# Mutations in a minibinder against a DUF6455 protein

The target was a DUF6455 domain-containing protein from Celeribacter.

Target sequence: MMSQTAPFQLTYPRPGNACLMHGMAERLGADVERAAASGDISLQELSDMVSRCGDCTQHDACIIWLLDHQGPQVLPPEYCLNTQELHYVRAVQGQISAN

Starting binder sequence: NMPDAEAAAPVVFYLSFIRVAALGGDDEMYDELVRELEDFINENDLSPKVERTAREMLEKVKNRASADEILEMMIAAFMLGRKAAYRERQ

Predicted starting complex, target first:
Amino acid sequence: MMSQTAPFQLTYPRPGNACLMHGMAERLGADVERAAASGDISLQELSDMVSRCGDCTQHDACIIWLLDHQGPQVLPPEYCLNTQELHYVRAVQGQISAN
Amino acid sequence: NMPDAEAAAPVVFYLSFIRVAALGGDDEMYDELVRELEDFINENDLSPKVERTAREMLEKVKNRASADEILEMMIAAFMLGRKAAYRERQ
Repeated sequence: MMSQTAPFQLTYPRPGNACLMHGMAERLGADVERAAASGDISLQELSDMVSRCGDCTQHDACIIWLLDHQGPQVLPPEYCLNTQELHYVRAVQGQISAN
Repeated sequence: NMPDAEAAAPVVFYLSFIRVAALGGDDEMYDELVRELEDFINENDLSPKVERTAREMLEKVKNRASADEILEMMIAAFMLGRKAAYRERQ
């Protein structure tokens, strides 16, 4: 029996940009999975962030940036298409300022 | 074989949503996502290194890896894909 229910009718990341959104989130201290689990973002928004990263034209620069910036970062590179969403997640979680 | 950098994205993607399910306590969603990860591994021609790594991660999530362990696996899969992509861009 073949199930036609794809649990994610979500955009797959494009080749060469694999997981860059998740790497950037980690650097910025934005726990996007926790935000989705808590309802601060939807599952669709989490998927959209991955897809938006797939539309980015700066994948090579992003890869190099992530290799060069392996500790916590306050700001993403200027070209990051998920800047506003990552800042939002971090803000609602109080990652830097909350205790 | 699917290029390693290309294969890493779906693995990280599925692990991310498995972690969402783990954090939310949604066992049904968790199990469905584990099955989707398994289907991805079985249905694609992954390099031997990527296949072995992905199957090790699959076994851990089948055994209910914690949300922190899943994050560690996401980082490992991310680094595998990033290193492959960087080498190809030299």

All structures and binding outcomes here were computed predictions, not measurements.

## R19M

With R19M, predicted affinity fell sharply relative to the starting design. Binder R19, on helix 1, had formed salt bridges with target D31 and E33 and rested against E33, despite the like charge of target R34 nearby. Methionine is long but uncharged, and the variant could not be placed reliably on the target. The salt bridges probably mattered more than any repulsion from R34. The starting sequence remained the working design.

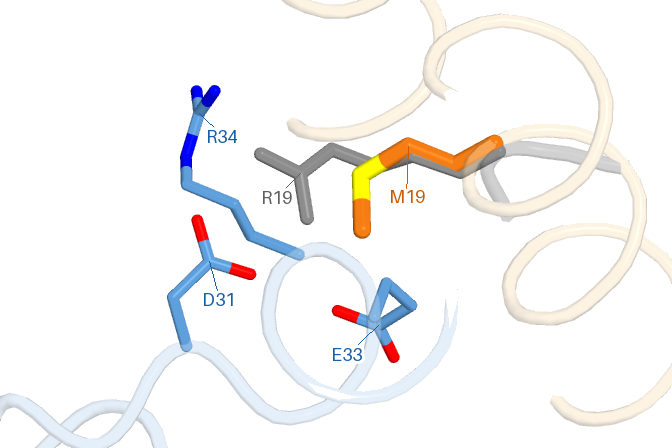
R19M laid onto the earlier pose, with the old side chain in gray, the new one in orange, and target D31, E33 and R34 in blue. These views use one predicted model apiece and draw its polar contacts as dashes; the text goes by what most predictions agree on, which may be fewer bonds.

## A9G

The verdict on A9G was improved predicted binding. Binder A9, on helix 1, had grazed target P13, A18 and C19, whereas glycine kept only a light touch on C19. Glycine usually costs a helix some stability, but removing the methyl group may have eased a tight approach to the target. This variant became the working design.

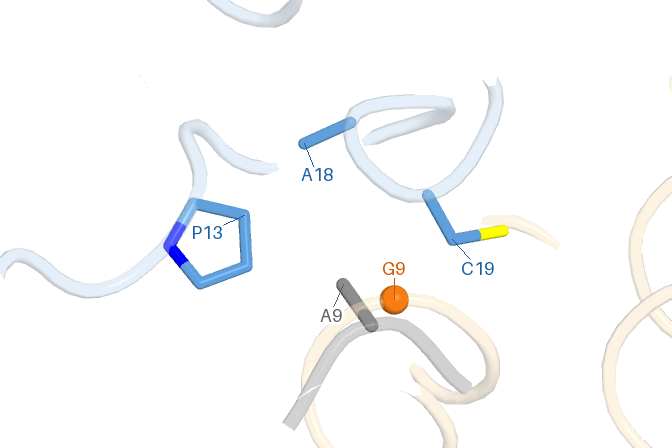
A9G beside target P13, A18 and C19.

## V20A

Set against the working design, the V20A variant was predicted to bind far worse. Binder V20, on helix 1, had nestled against E33, A36 and A37 on a target helix. With alanine, no dependable binding arrangement emerged. The branched valine probably filled space that a lone methyl group could not, and it was retained.

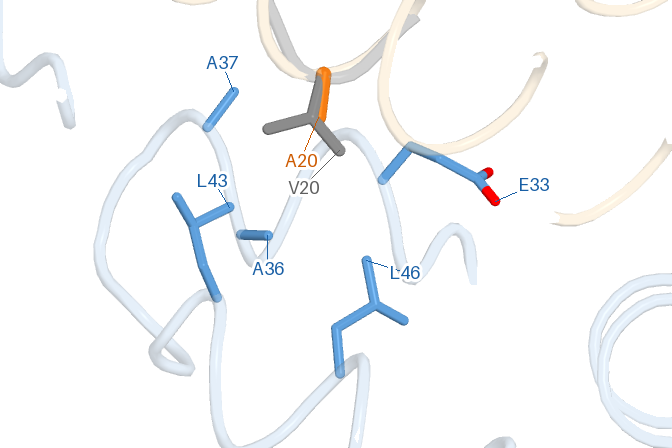
V20A laid onto the earlier pose, with target E33, A36, A37, L43 and L46.

## E36K

E36K made no appreciable difference to predicted binding. Binder E36, on helix 2, had made no consistent contact with the target, and lysine only brushed L10 and T11 in a target loop. Elsewhere, binder M29 lost its packing against target F8, as did binder R82 against target L67. Tolerance of a charge reversal suggested a peripheral position. The mutation was not carried forward.

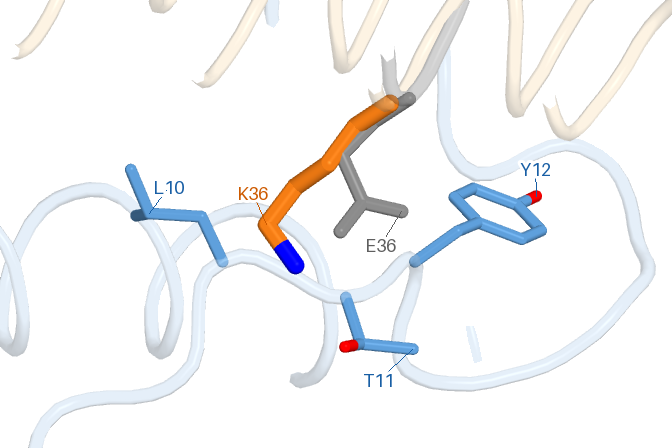
E36K near target L10, T11 and Y12.

## L23E

The prediction for L23E was a large loss of binding. Binder L23, on helix 1, had lain against target E33 and R34, whose side chains offer nonpolar stems beneath their charged tips. The glutamate variant had no well-defined position on the target. Losing the leucine's fit was a likely cause, perhaps compounded by a negative charge beside target E33. Leucine stayed.

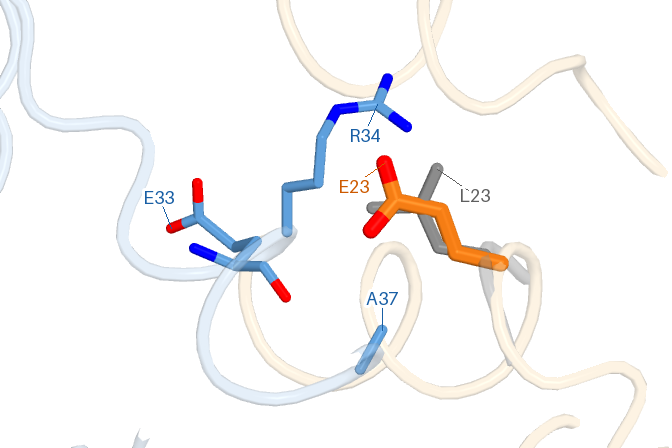
L23E superimposed on the earlier pose, with target E33, R34 and A37.

## G24I

Predicted affinity held at about the working design's level after G24I. Binder G24, on helix 1, had only skimmed target A37, while isoleucine packed against it. Binder R82 also gained a hydrogen bond to the backbone of target G16 and contact with target L20. However, binder F13, F17 and M29 lost their packing against target Y12, L10 and F8, respectively. These changes may have canceled out, and the working design kept glycine.

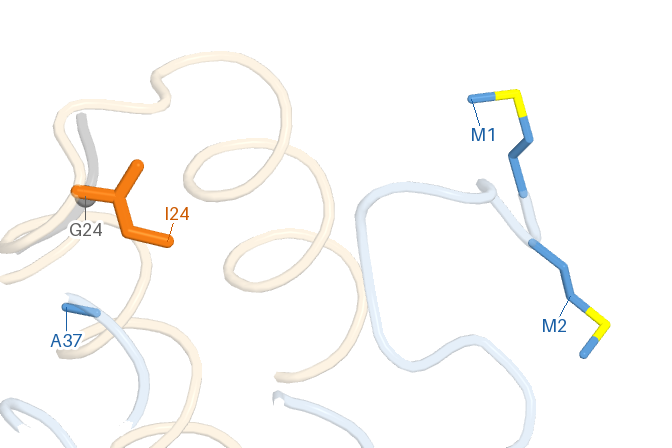
G24I with target M1, M2 and A37.

## D26L

For D26L, the computed verdict was much weaker binding. Binder D26 sat in the loop after helix 1 with no lasting target contact, and the variant gave no trustworthy complex, so contacts did not explain the result. Aspartate often stabilizes turns by hydrogen bonding to nearby backbone, which a leucine side chain cannot do. Such a role was possible here but unproven. The mutation was dropped.

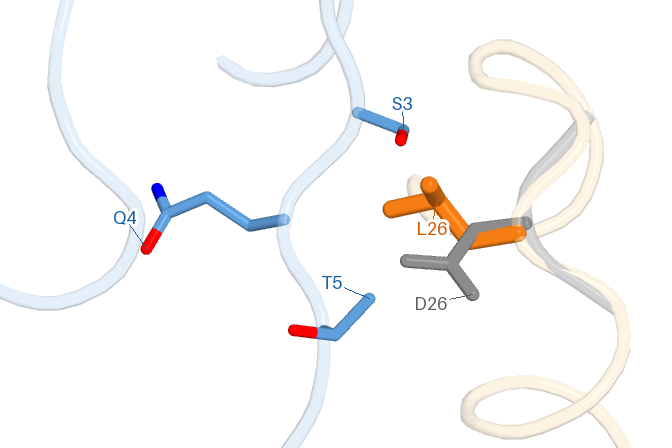
D26L laid onto the earlier pose, with target S3, Q4 and T5.

## M74G

Compared with the working design, the M74G variant was judged far worse in predicted binding. Binder M74 had reached from helix 4 to target H22 and E33, the same residues that binder S16 hydrogen bonded to in the starting design. With glycine, the binder's placement became uncertain. Removing the side chain probably left a gap at this shared patch and may also have loosened the helix. Methionine was kept.

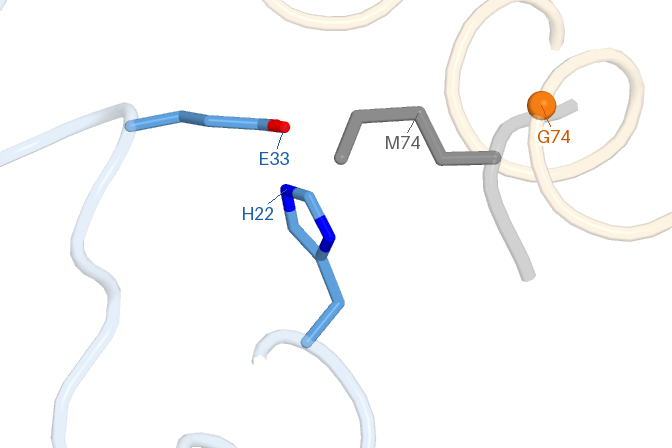
M74G beside target H22 and E33.

## L23F

L23F was predicted to make the binder hold the target far more weakly. Leucine at this helix 1 position had covered target E33 and R34, but the phenylalanine variant yielded no reliable arrangement. Since both an acidic and an aromatic replacement fared badly, the site seemed to depend on leucine's size and shape, with hydrophobicity alone being insufficient. The working design was unchanged.

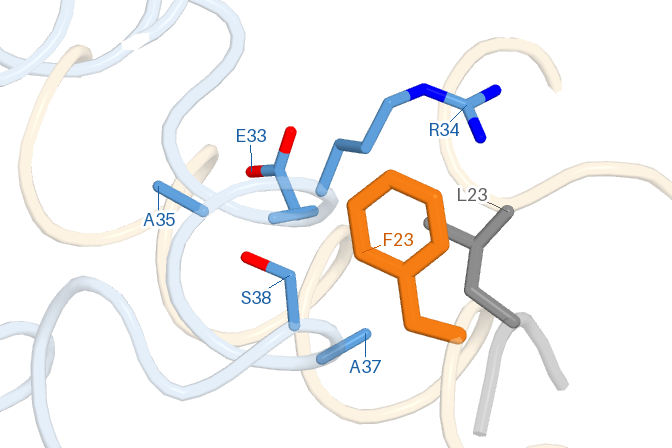
L23F superimposed on the earlier pose, with target E33, R34, A35, A37 and S38.

## F78I

The call for F78I was a large gain in predicted binding. Binder F78, on helix 4, had contacted target C19, L20, G23 and L66. Isoleucine instead rested against target H22, and binder V12 gained packing against target A18. The smaller side chain may have let helices 1 and 4 settle better on the target, so the ring's broader reach had not necessarily meant a better fit. F78I joined A9G in the working design.

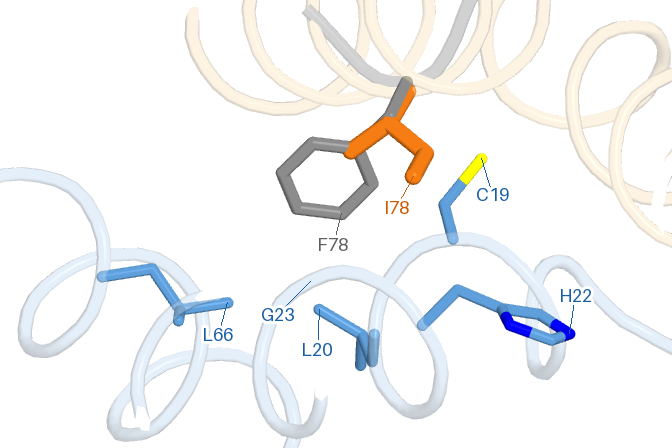
F78I among target C19, L20, H22, G23 and L66.

## R19M on the A9G/F78I background

Predicted affinity again dropped steeply when R19M was made in the updated working design. Binder R19 had still been paired with target D31 and E33, and without it the complex was again poorly defined. The gain from helix 4 apparently could not replace this charge pairing on helix 1. Arginine remained.

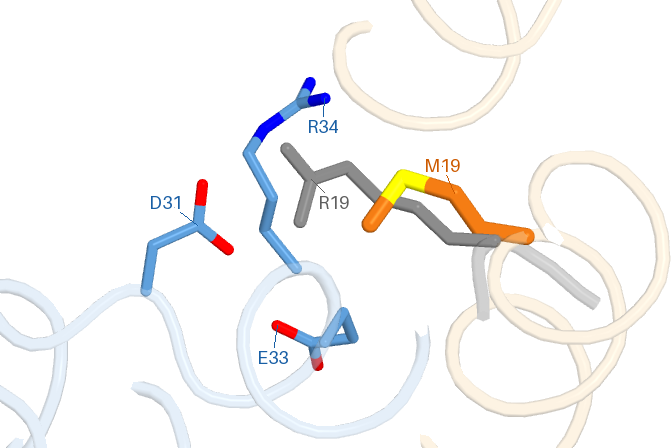
R19M beside target D31, E33 and R34.

## F17N

The verdict on F17N was greatly worsened predicted binding. Binder F17, on helix 1, had sat against target L10 from a loop and L43, L46 and S47 from a helix. Asparagine is smaller and polar, and the variant found no convincing placement. It probably could neither cover this leucine-rich patch nor satisfy its amide group there. Phenylalanine was retained.

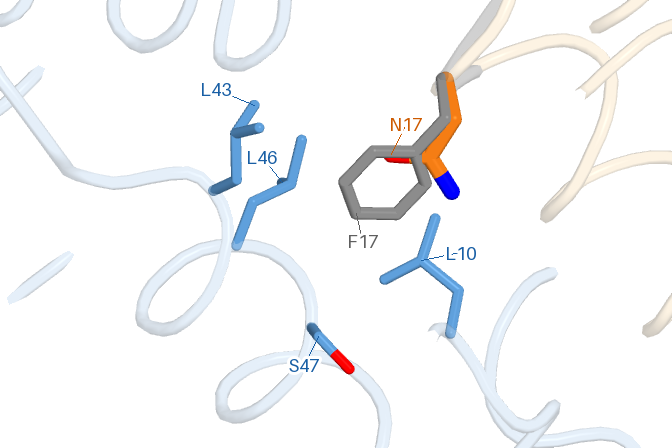
F17N laid onto the earlier pose, with target L10, L43, L46 and S47.

## V20A on the A9G/F78I background

Against the working design that now carried F78I, the V20A variant was predicted to bind worse. Alanine kept the valine's contact with target E33 but no longer packed against A36 or A37. Binder V12 gained contact with target C19, while binder F13 lost contact with target T11. The penalty was milder than before, perhaps because F78I helped hold the complex together, but alanine still appeared too small. It was not adopted.

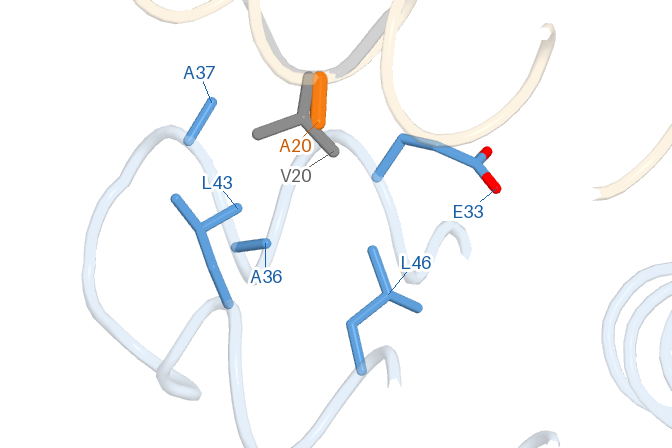
V20A beside target E33, A36, A37, L43 and L46.

## A8Y

A8Y made the binder engage the target better in the prediction. On helix 1, both alanine and tyrosine only grazed target C19, so local contacts did not explain the gain. The new packing appeared on helix 4, where binder Y86 met target I64 and binder R89 met target I63. A small shift in the binder's seating may have been responsible. A8Y was added to the working design.

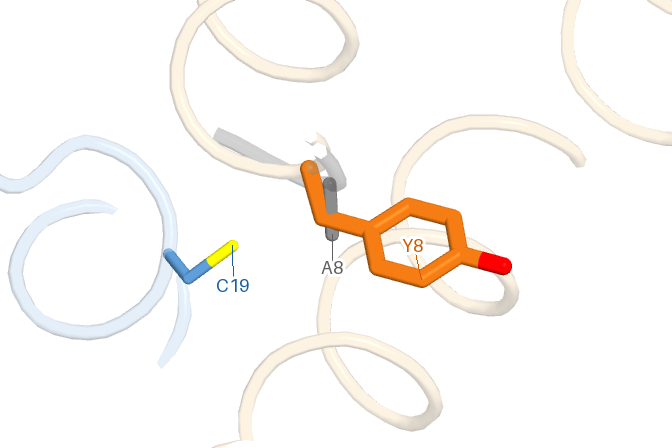
A8Y near target C19.

## V20W

Following V20W, predicted affinity fell far below that of the working design. Binder V20 had fitted against target E33, A36 and A37, whereas the tryptophan variant could not be positioned with confidence. Alanines let a neighbor approach close to a helix backbone, which probably left little room for an indole ring. Together with V20A, this suggested a narrow size preference, and valine stayed.

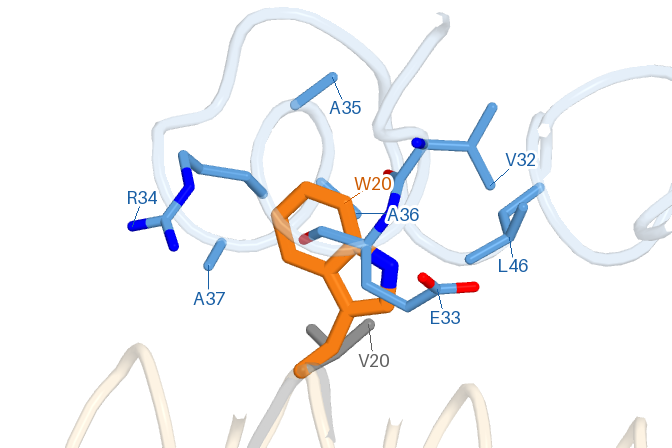
V20W superimposed on the earlier pose, with target V32, E33, R34, A35, A36, A37 and L46.

## P10I

The computed verdict for P10I was weaker binding. Binder P10, on helix 1, had leaned on target Y12. Isoleucine kept that contact and added target P13, while binder Y14 gained packing against target Y12. However, binder V12 lost target A18, and binder F13 lost target T11 and S47. Extra contact with the target loop may have come at the cost of the fit further along helix 1. Proline was kept.

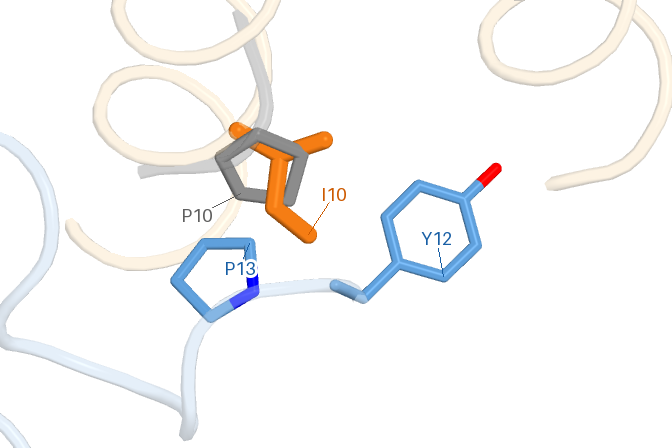
P10I beside target Y12 and P13.

## The final design: A8Y/A9G/F78I

The best design overall carried A8Y/A9G/F78I. It was predicted to bind far better than the starting design, and its interface was modeled with confidence.

Final binder sequence: NMPDAEAYGPVVFYLSFIRVAALGGDDEMYDELVRELEDFINENDLSPKVERTAREMLEKVKNRASADEILEMMIAAIMLGRKAAYRERQ

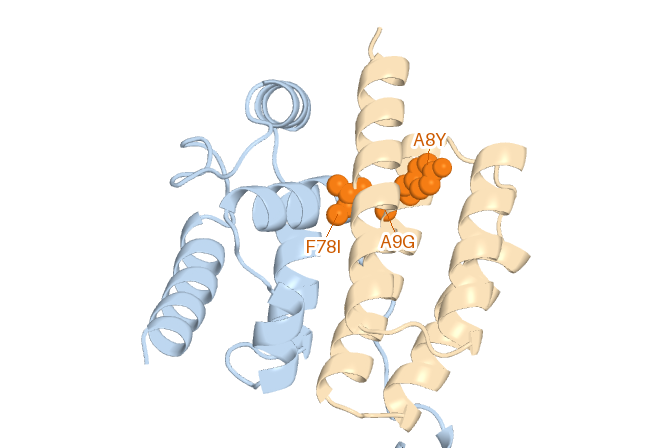
The whole final complex, with the target in pale blue, the binder in pale orange and the side chains that differ from the start as orange spheres.

## What the predictions favored for this target

Binder helix 1 carried much of the interface. The predictions favored a positive R19 facing target D31 and E33, a large nonpolar F17 on the patch around target L43, and the moderately sized aliphatic V20 and L23 along target E33 to A37. In the final model, binder S16 also hydrogen bonded to target H22 and E33, and binder F13 spanned the target's L10 to P13 loop, S47 and V50, although neither binder position was varied.

On helix 4, the favored arrangement placed the long, nonpolar M74 and a compact I78 against target H22. Binder Y86 covered target I63, I64 and L67, and binder R89 paired with target D60, again without being tested by mutation. Early in helix 1, the preferred combination was Y8, G9 and P10.

The predictions argued against removing the charge at binder position 19, making 17 small and polar, shrinking or greatly enlarging 20, putting an acid or an aromatic ring at 23, stripping the side chain from 74, or exchanging the loop's D26 for leucine. Overall, they favored side chains matched to each patch in size and charge over those that simply touched more of the target.